Target, YdhG-like domain-containing protein (possibly one domain of it): MVGKLDSLTFAKKINMRKENFFQPTTSMPTTVDEYLATLPGDVRDALEKLRRTIKSIVPGAEERIAYRIPIFRLERDLVGFSAQRNPQKRLCSFYTMSPPLVKAMKKDLQNYRVSGATIHFIPEKPLPAALVKKIVRARVKELSVKARKYKS
Starting binder, a nanobody of 121 residues: EVQLVESGGGLVQAGGFLRLSCELRGSTLDGYSMAWFRQAPGKEREFVAGMFLTTDYAEFVKGRFTISRDNAKSTVYLQMSSLKPEDTAIYFCARIDKSYDYRDPENVDYWGRGTQVTVSS

Here is the predicted structure of the unmutated complex.
């Protein structure tokens, strides 16, 4: 612990006590960075990895907080992610926002827990980057087809 | 404090329609998945429909039911059509934190009391 915590946990607790003393803990984060800062270090690291993988496919997408979660947006909402803050649960979610896509990828997703268009994971078993990229590329294609269909 | 209040159940003939409602009191729908489950006598409670950002349905629904929400009224609906006698059950509204699998009844944090749906031949 040479001026740093294992996984920065101790430094985070000190910062929480000093920096957040005057800010209500019930504040809703307004940016993705603020949202991630509310998470335990290992959960935050897993979601930052997911975030970077999504960015690698859609560097021009807007990052926003909507529905109380981080969302990537190209003209329309594309994908999102969240974490359970309960330390005992530690469940993370990747929101594909496309039930048809998840159905089409049933074989790719057979070893993952899925509810509707949402893929669940824990920080210790993150979604493989290749899987995330495949999903994001497919979502971009879906939105492109929809946009072309409604243009005159 | 948090309550789910179902309504809209009743007796209907096969092929008929019902609209179930579930009002969430003491909270907003924002940040939660909402689901409908059902339980017939002697059977386990089973998932019917759920939603957070998109909708999801059990296979037996086969396009006959539609889940929807009205955020301004903090209310979730189940529009049921082409009802069959095997749809007879108590229907329960459920709230689930968005990070949990809403198909799993063990992840439900609040259940409604249920509303009876009876479909006669």
């Amino acid at each position: 612990m040479v001026g740093k915590l294992d996984s920065l946990t101790f430094a985070k607790k000190i910062n929480m006590r000093k920096e957040n003393f005057f800010q209500p803990t019930t504040s809703m984060p307004t940016t993705v960075d603020e949202y991630l800062a509310t998470l335990p270090g290992d959960v935050r690291d897993a979601l930052e990895k997911l975030r970077r993988t999504i960015k690698s496919i859609v560097p021009g997408a807007e990052e926003r907080i909507a529905y109380r979660i981080p969302i990537f947006r190209l003209e329309r909402d594309l994908v999102g992610f969240s974490a359970q803050r309960n330390p005992q649960k530690r469940l993370c979610s990747f929101y594909t926002m496309s039930p048809p896509l998840v159905k089409a990828m049933k074989k790719d997703l057979q070893n993952y827990r899925v509810s509707g268009a949402t893929i669940h994971f824990i920080p210790e078993k993150p979604l493989p980057a290749a899987l995330v990229k495949k999903i994001v590329r497919a979502r971009v294609k879906e939105l492109s087809v929809k946009a072309r269909k409604y243009k005159s | 404090e948090v309550q789910l209040v179902e309504s809209g159940g009743g007796l209907v003939q096969a092929g008929g329609f019902l609209r179930l409602s579930c009002e969430l009191r003491g909270s907003t729908l924002d940040g939660y998945s909402m689901a409908w489950f059902r339980q017939a006598p002697g059977k386990e409670r089973e998932f019917v429909a759920g939603m957070f950002l998109t909708t999801d349905y059990a296979e037996f629904v086969k396009g006959r039911f539609t889940i929807s929400r009205d955020n301004a009224k903090s209310t979730v609906y189940l529009q049921m059509s082409s009802l069959k006698p095997e749809d007879t059950a108590i229907y329960f509204c459920a709230r689930i934190d968005k990070s949990y699998d809403y198909r799993d009844p063990e992840n439900v944090d609040y259940w409604g009391r249920g509303t009876q749906v009876t479909v006669s031949s």

Binder residues are numbered sequentially along the chain, not by an antibody scheme. All the structures here are modelled, and every gain, loss or neutral result is a computational estimate, not a measurement.

The site on the target mixes two kinds of surface. One is greasy and aromatic: Tyr67, Ile69, Tyr95, Met97 and Pro99. The other is polar and largely positive, with Arg68, Lys89 and Arg113 beside Ser82, Gln84 and the Ser115-Gly116 loop. In the starting model, the nanobody's CDR2 covers the greasy part with Phe52, Leu53 and Thr54, while Asp56 hydrogen-bonds to the backbone of Gly116. CDR3 handles most of the polar part, from Asp97 to Tyr102. CDR1 adds only Asp30, against Arg68.

## Asp101→Asn

Does Asp101 need its charge? This CDR3 residue packs against the target's Arg113 and forms a salt bridge with it. Asparagine is almost the same size but neutral.

Predicted affinity falls, and the current lead stays as it was. The model finds no reliable placement for the variant, so there are no new contacts to read. The likely reason is the lost charge, since asparagine cannot form a salt bridge with Arg113.

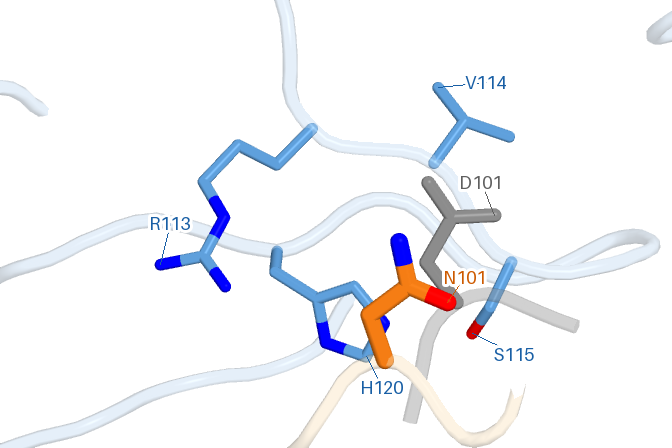
Close-up of Asp101→Asn, with the old side chain gray, the new one orange and the target's Arg113, Val114, Ser115 and His120 blue. Throughout, dashed lines are the polar contacts of just the one model drawn; only those that persist from model to model count as bonds in the text.

## Ser99→Leu

Can a greasy side chain replace a small polar one in the middle of CDR3? Ser99 hydrogen-bonds through its side chain to Ser82 and to the backbone of Ala83 and Gln84. Its own backbone also bonds to Ser93 and His120.

The leucine variant is a poorer predicted binder, and the lead is unchanged. Again the model is unsure of the pose. Leucine has no polar group to replace serine's side-chain hydrogen bonds, which probably contributes.

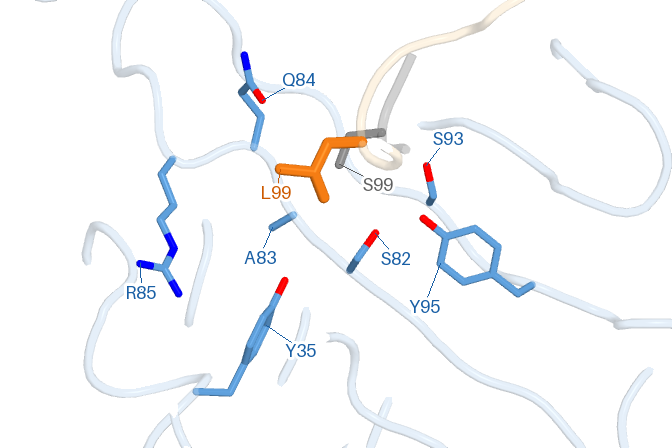
Close-up of Ser99→Leu, with target residues Tyr35, Ser82, Ala83, Gln84, Arg85, Ser93 and Tyr95.

## Phe52→Met, Asp97→Tyr and Tyr100→Arg

What if three contact residues change at once? Phe52, in CDR2, packs on Tyr95. Asp97 and Tyr100, both in CDR3, each hydrogen-bond to Gln84, and Tyr100 also packs on Gln84, Lys89 and Leu91.

Together the mutations are predicted to be harmful, so none is kept. The variant has no trustworthy modelled pose, and the blame cannot be divided among the three. One plausible factor is that Arg100 brings a positive charge close to Lys89.

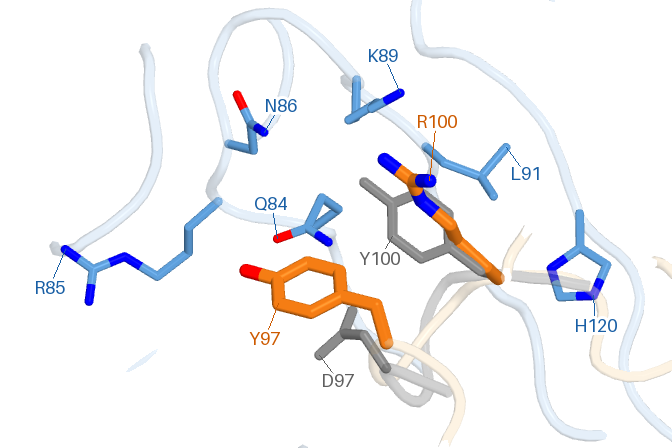
Close-up of Tyr100→Arg and Asp97→Tyr laid onto the earlier design's pose, with target residues Gln84, Arg85, Asn86, Lys89, Leu91 and His120.

## Asn107→Asp

Could a residue with no steady contact be put to work? Asn107 sits late in CDR3, near the positive side chains of Lys89 and Arg113. Aspartate keeps its size and adds a negative charge.

Predicted affinity rises, and this variant becomes the current lead. Asp107 forms salt bridges with both Lys89 and Arg113, a natural match of opposite charges that probably explains the gain. The pose also shifts: Asp104 now pairs with Arg113 and Phe52 reaches Tyr67, while Asp30 loses its packing on Arg68, Leu53 on Tyr95 and Tyr100 on Leu91.

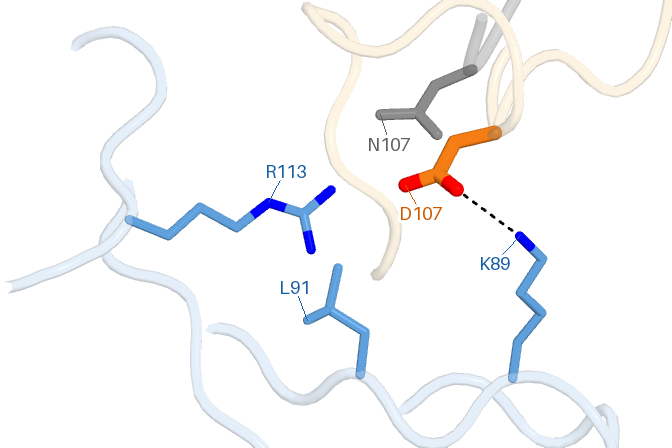
Close-up of Asn107→Asp, with target residues Lys89, Leu91 and Arg113.

## Asp30→Gly, Lys98→Tyr and Glu106→Ser

Is there room to improve at three spots around the edge of the new lead? Asp30 now only grazes Tyr67 and Arg68. Lys98 packs on Arg68 and Ile69, and its backbone bonds to Tyr95. Glu106 makes slight contact with Lys89.

The combination is a poorer predicted binder, and the lead holds. Ser106 does gain a hydrogen bond to Lys89, and Tyr98 keeps the packing on Arg68 and Ile69. But the backbone bond to Tyr95 is gone, and neighboring Ser99 loses its bond to Ser82 and its packing on Ala83 and Gln84. Those losses may outweigh the gain, though the mutations cannot be judged separately here.

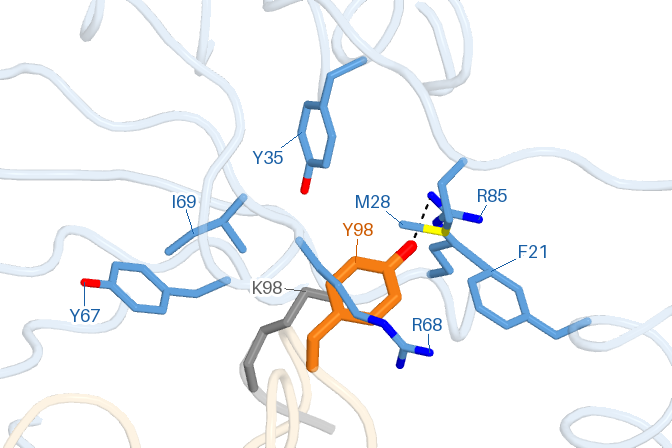
Close-up of Lys98→Tyr from the triple variant, with target residues Phe21, Met28, Tyr35, Tyr67, Arg68, Ile69 and Arg85.

## Lys98→Tyr

What does the tyrosine do by itself? The starting point is the same: Lys98 packs on Arg68 and Ile69, with a backbone bond to Tyr95.

Alone, the mutation is still predicted to be harmful, and the lead does not change. Tyr98 makes respectable contacts of its own, with packing on Arg68, Ile69 and Arg85 and a side-chain hydrogen bond to the backbone of Arg68. The pose shifts, however, and Ser99 loses its hydrogen bonds to Ser82 and Ala83, while Phe52 loses Ile69. The bulkier aromatic ring probably gains its contacts at the neighbors' expense.

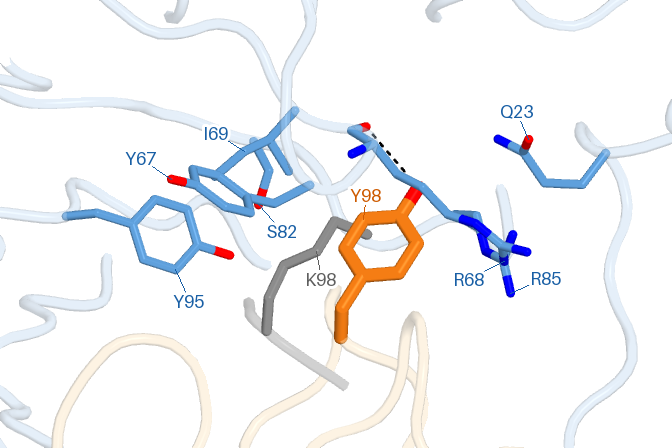
Close-up of Lys98→Tyr as a single mutation, with target residues Gln23, Tyr67, Arg68, Ile69, Ser82, Arg85 and Tyr95.

## Gly31→Arg, Asp56→Asn and Tyr102→Lys

How does the site respond to more positive charge on the binder? Gly31, in CDR1, lightly touches Tyr67 and Arg68. Asp56 packs on Gly116 and hydrogen-bonds to its backbone, and Tyr102 does the same with Ser115.

Predicted affinity falls sharply, and the lead stays put. No dependable pose emerges, and no single mutation can be held responsible. Two added positive charges and one lost negative charge suit a site rich in arginine and lysine poorly, which may be part of it.

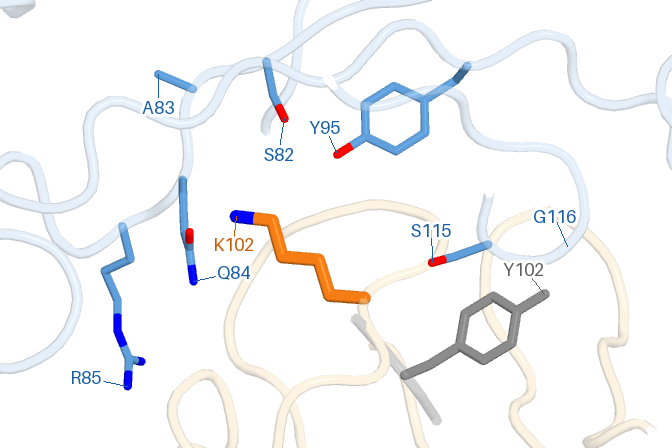
Close-up of Tyr102→Lys, with target residues Ser82, Ala83, Gln84, Arg85, Tyr95, Ser115 and Gly116.

## Glu106→Tyr

Would an aromatic ring do more than Glu106, which makes only slight contact with Lys89?

The answer is a predicted loss, and the glutamate stays. Tyr106 has no steady contact with the target, and Phe52 no longer packs on Tyr67. Removing a negative charge near Lys89 probably doesn't help.

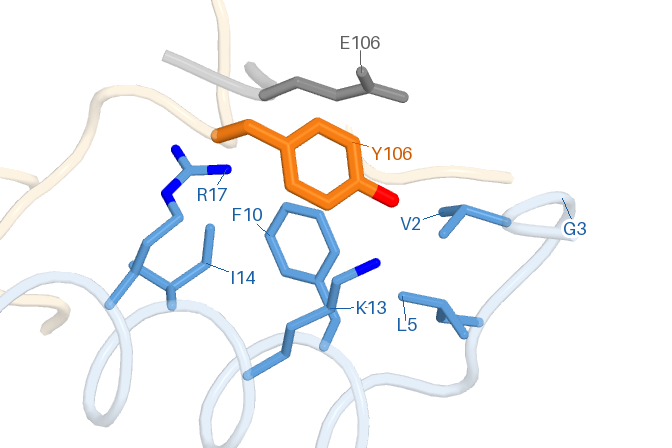
Close-up of Glu106→Tyr, with target residues Val2, Gly3, Leu5, Phe10, Lys13, Ile14 and Arg17.

## Phe52→Leu

Is any greasy side chain good enough at position 52? In the current lead, Phe52 packs on Tyr67, Ile69 and Tyr95. Leucine is also hydrophobic, but smaller and not aromatic.

This single mutation brings a large predicted loss, and Phe52 is retained. The model no longer places the binder with confidence. Leucine probably offers too little surface, and no ring, to the two tyrosines.

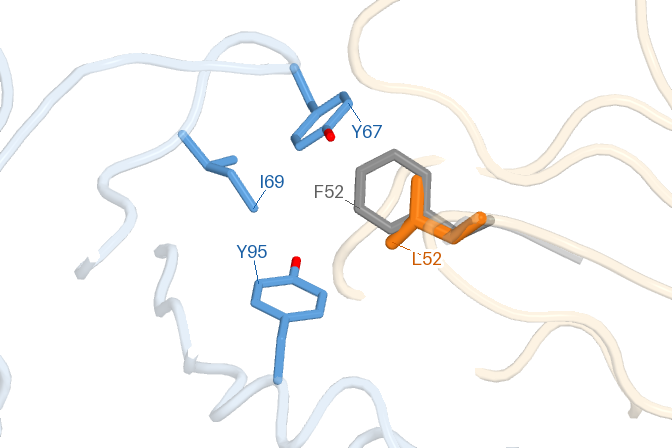
Close-up of Phe52→Leu, with target residues Tyr67, Ile69 and Tyr95.

## Tyr32→Asp, Tyr100→Ile and Asp104→Ile

Can a charge contact be moved from one loop to another? Tyr32, in CDR1, just touches Arg68. Tyr100 packs on and hydrogen-bonds to Gln84, and Asp104 forms a salt bridge with Arg113.

As a set, the mutations are predicted to be harmless, but with no improvement the lead is kept. Asp32 forms a new salt bridge with Arg85, while Ile104 gives up the one with Arg113. Ile100 still packs on Gln84 without the hydrogen bond. One ionic pair gained for one lost may explain the even result.

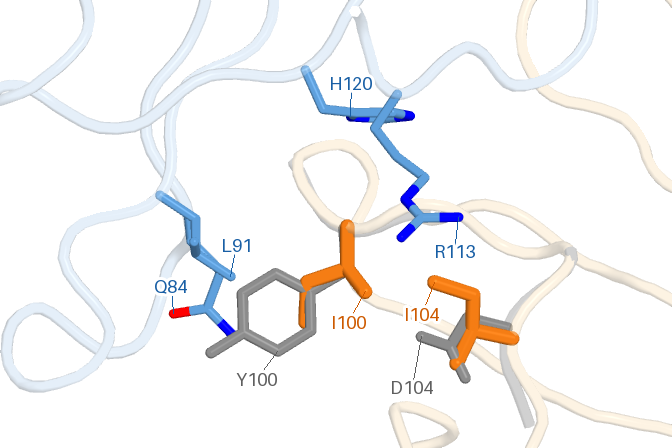
Close-up of Tyr100→Ile and Asp104→Ile, with the old binder laid onto the new pose and target residues Gln84, Leu91, Arg113 and His120.

## Asp30→Gly, Thr54→Ser and Tyr100→Gly

What happens when three side chains are trimmed together? Asp30 grazes Tyr67 and Arg68. Thr54 packs on Met97, Pro99 and Ala117. Tyr100 packs on and hydrogen-bonds to Gln84.

Predicted affinity rises by a large margin, and all three mutations carry forward in a new current lead. The contacts don't explain it. Ser54 keeps only Pro99, Gly100 barely meets the target, and Lys98 loses its packing and backbone bond, ending up near the like-charged Arg68. The one listed gain is Leu53 packing on Tyr95 again. The credit belongs to the set, not to any one member.

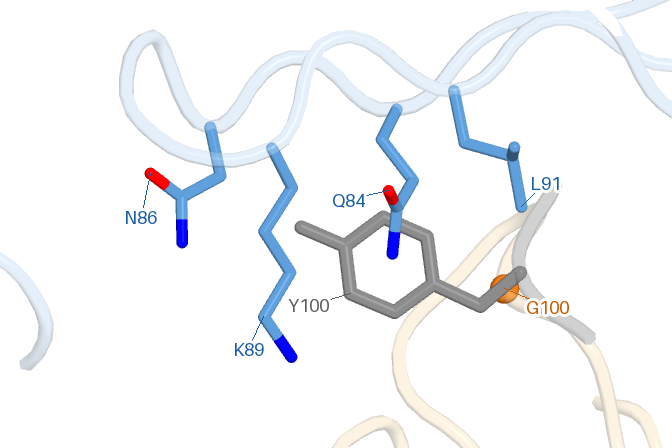
Close-up of Tyr100→Gly, with target residues Gln84, Asn86, Lys89 and Leu91.

## Phe52→Leu, Lys98→Arg and Tyr102→Gln

Does the new lead tolerate leucine at 52 when two other positions change with it? Phe52 packs on Tyr67, Ile69 and Tyr95, Lys98 sits near Arg68, and Tyr102 packs on Ser115 and bonds to its backbone.

It is a poorer predicted binder, so the lead survives. Leu52 keeps only Tyr95, and Gln102 hardly touches Ser115. Arg98 packs on Arg68 despite the like charge, Asp56 adds packing on Ser115, and Asp107 bonds to Gln84. The shrunken contact at 52 is a likely contributor, as leucine was also harmful there alone.

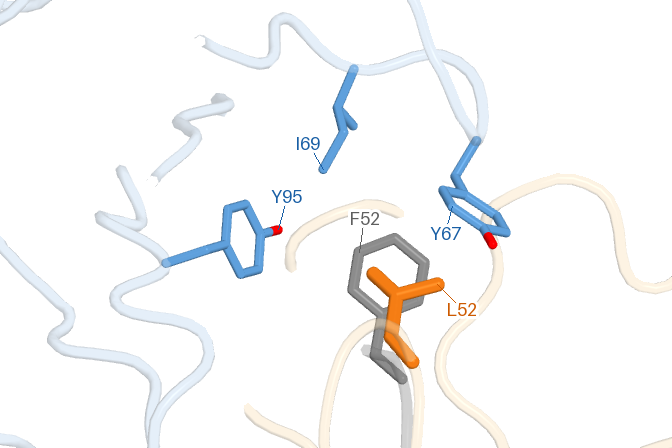
Close-up of Phe52→Leu from the triple variant, with target residues Tyr67, Ile69 and Tyr95.

## Ser99→Trp

Leucine failed at 99, so what about a much larger aromatic residue? Ser99 packs on Ser82, Ala83 and Gln84, and hydrogen-bonds to Ser82 and the backbone of Ala83.

The swap is predicted to be neutral, and the lead keeps its serine. Trp99 loses those hydrogen bonds but packs on Arg68, Ile69 and Ser82. Nearby, Asp97 bonds to the backbone of Asn86, and Lys98 makes a backbone-to-backbone bond with Arg85. Tryptophan's broad surface may compensate for the lost polar contacts.

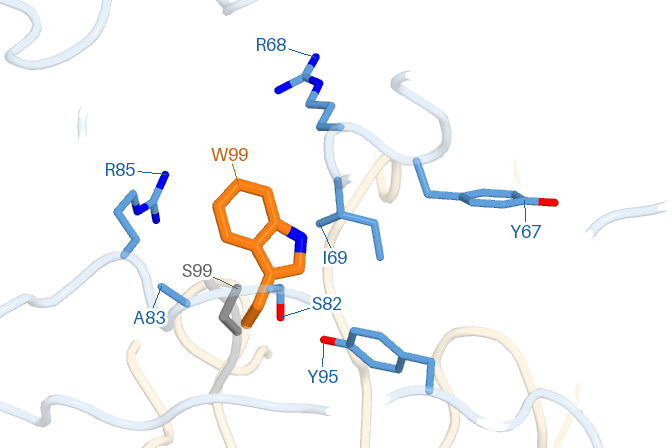
Close-up of Ser99→Trp, with target residues Tyr67, Arg68, Ile69, Ser82, Ala83, Arg85 and Tyr95.

## Gly31→Glu, Ser54→Trp and Tyr102→Ser

Could a negative charge in CDR1 and a large ring in CDR2 make up for a smaller residue at 102? Gly31 touches Tyr67 and Arg68 lightly, Ser54 packs on Pro99, and Tyr102 holds Ser115 by packing and a hydrogen bond to its backbone.

The set is predicted to be strongly harmful, and the lead remains. With no convincing pose, the mutations can't be separated. Tryptophan's bulk in place of a small serine is one possible cause.

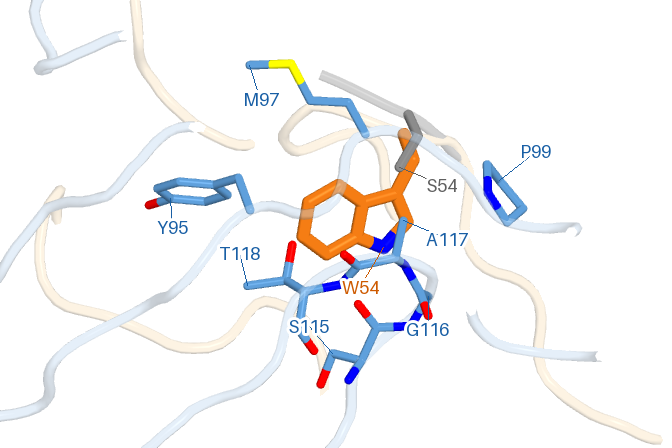
Close-up of Ser54→Trp laid onto the earlier design's pose, with target residues Tyr95, Met97, Pro99, Ser115, Gly116, Ala117 and Thr118.

## Asp56→Asn, Ser99→Leu and Asp107→Thr

How much do three polar CDR positions matter together? Asp56 packs on Gly116 and bonds to its backbone, Ser99 bonds to Ser82 and Ala83, and Asp107 forms a salt bridge with Lys89.

Predicted affinity drops heavily, and the lead is unchanged. The model offers no reliable pose. Losing two negative charges beside a positive surface probably hurts, though the shares are unknown.

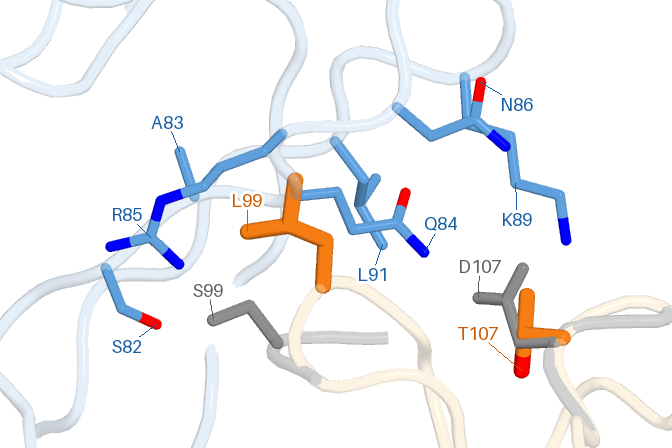
Close-up of Ser99→Leu and Asp107→Thr laid onto the earlier design's pose, with target residues Ser82, Ala83, Gln84, Arg85, Asn86, Lys89 and Leu91.

## The best design

The overall best is the lead carrying Asn107→Asp, Asp30→Gly, Thr54→Ser and Tyr100→Gly, a far better predicted binder than the start.

Final binder: EVQLVESGGGLVQAGGFLRLSCELRGSTLGGYSMAWFRQAPGKEREFVAGMFLSTDYAEFVKGRFTISRDNAKSTVYLQMSSLKPEDTAIYFCARIDKSGDYRDPEDVDYWGRGTQVTVSS

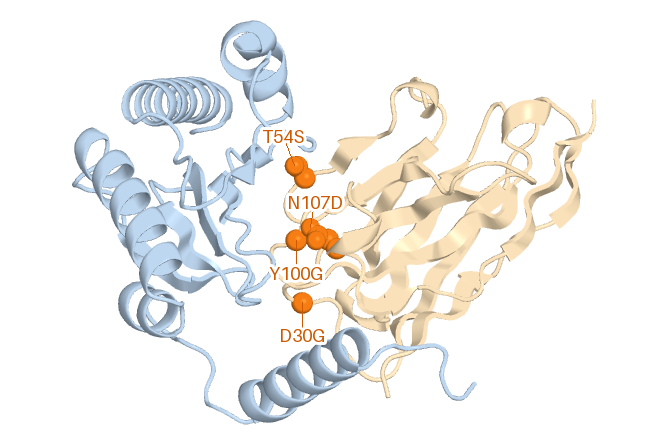
The whole final complex, with the target pale blue, the binder pale orange and the side chains that differ from the start as orange spheres.

## What this target wants from a binder

The predictions favor an aromatic residue at 52, against Tyr67, Ile69 and Tyr95. Leucine is harmful there alone, and both leucine and methionine appear in losing sets. Leu53 covers Tyr67, Tyr95 and Met97 beside it, but was never varied.

They also favor negative charge facing Arg113 and Lys89. Asp101 and Asp107 have the clearest support, each from a single mutation. Asp104 pairs with Arg113 too, but its loss was tolerated in a set that gained another salt bridge. Glu106 is best left alone.

At 99, a small polar serine works and tryptophan is predicted to match it, but leucine is best avoided. At 98, lysine is preferred to tyrosine. Asp56 and Tyr102 hold the Gly116 and Ser115 backbone, and every set that changed either one lost, though neither was tested alone.

Contact counting has limits here. Glycine at 100 belongs to the most successful set despite touching little, so a large side chain there seems unnecessary. Small residues at 30 and 54 fit the same set, but their separate effects remain unknown.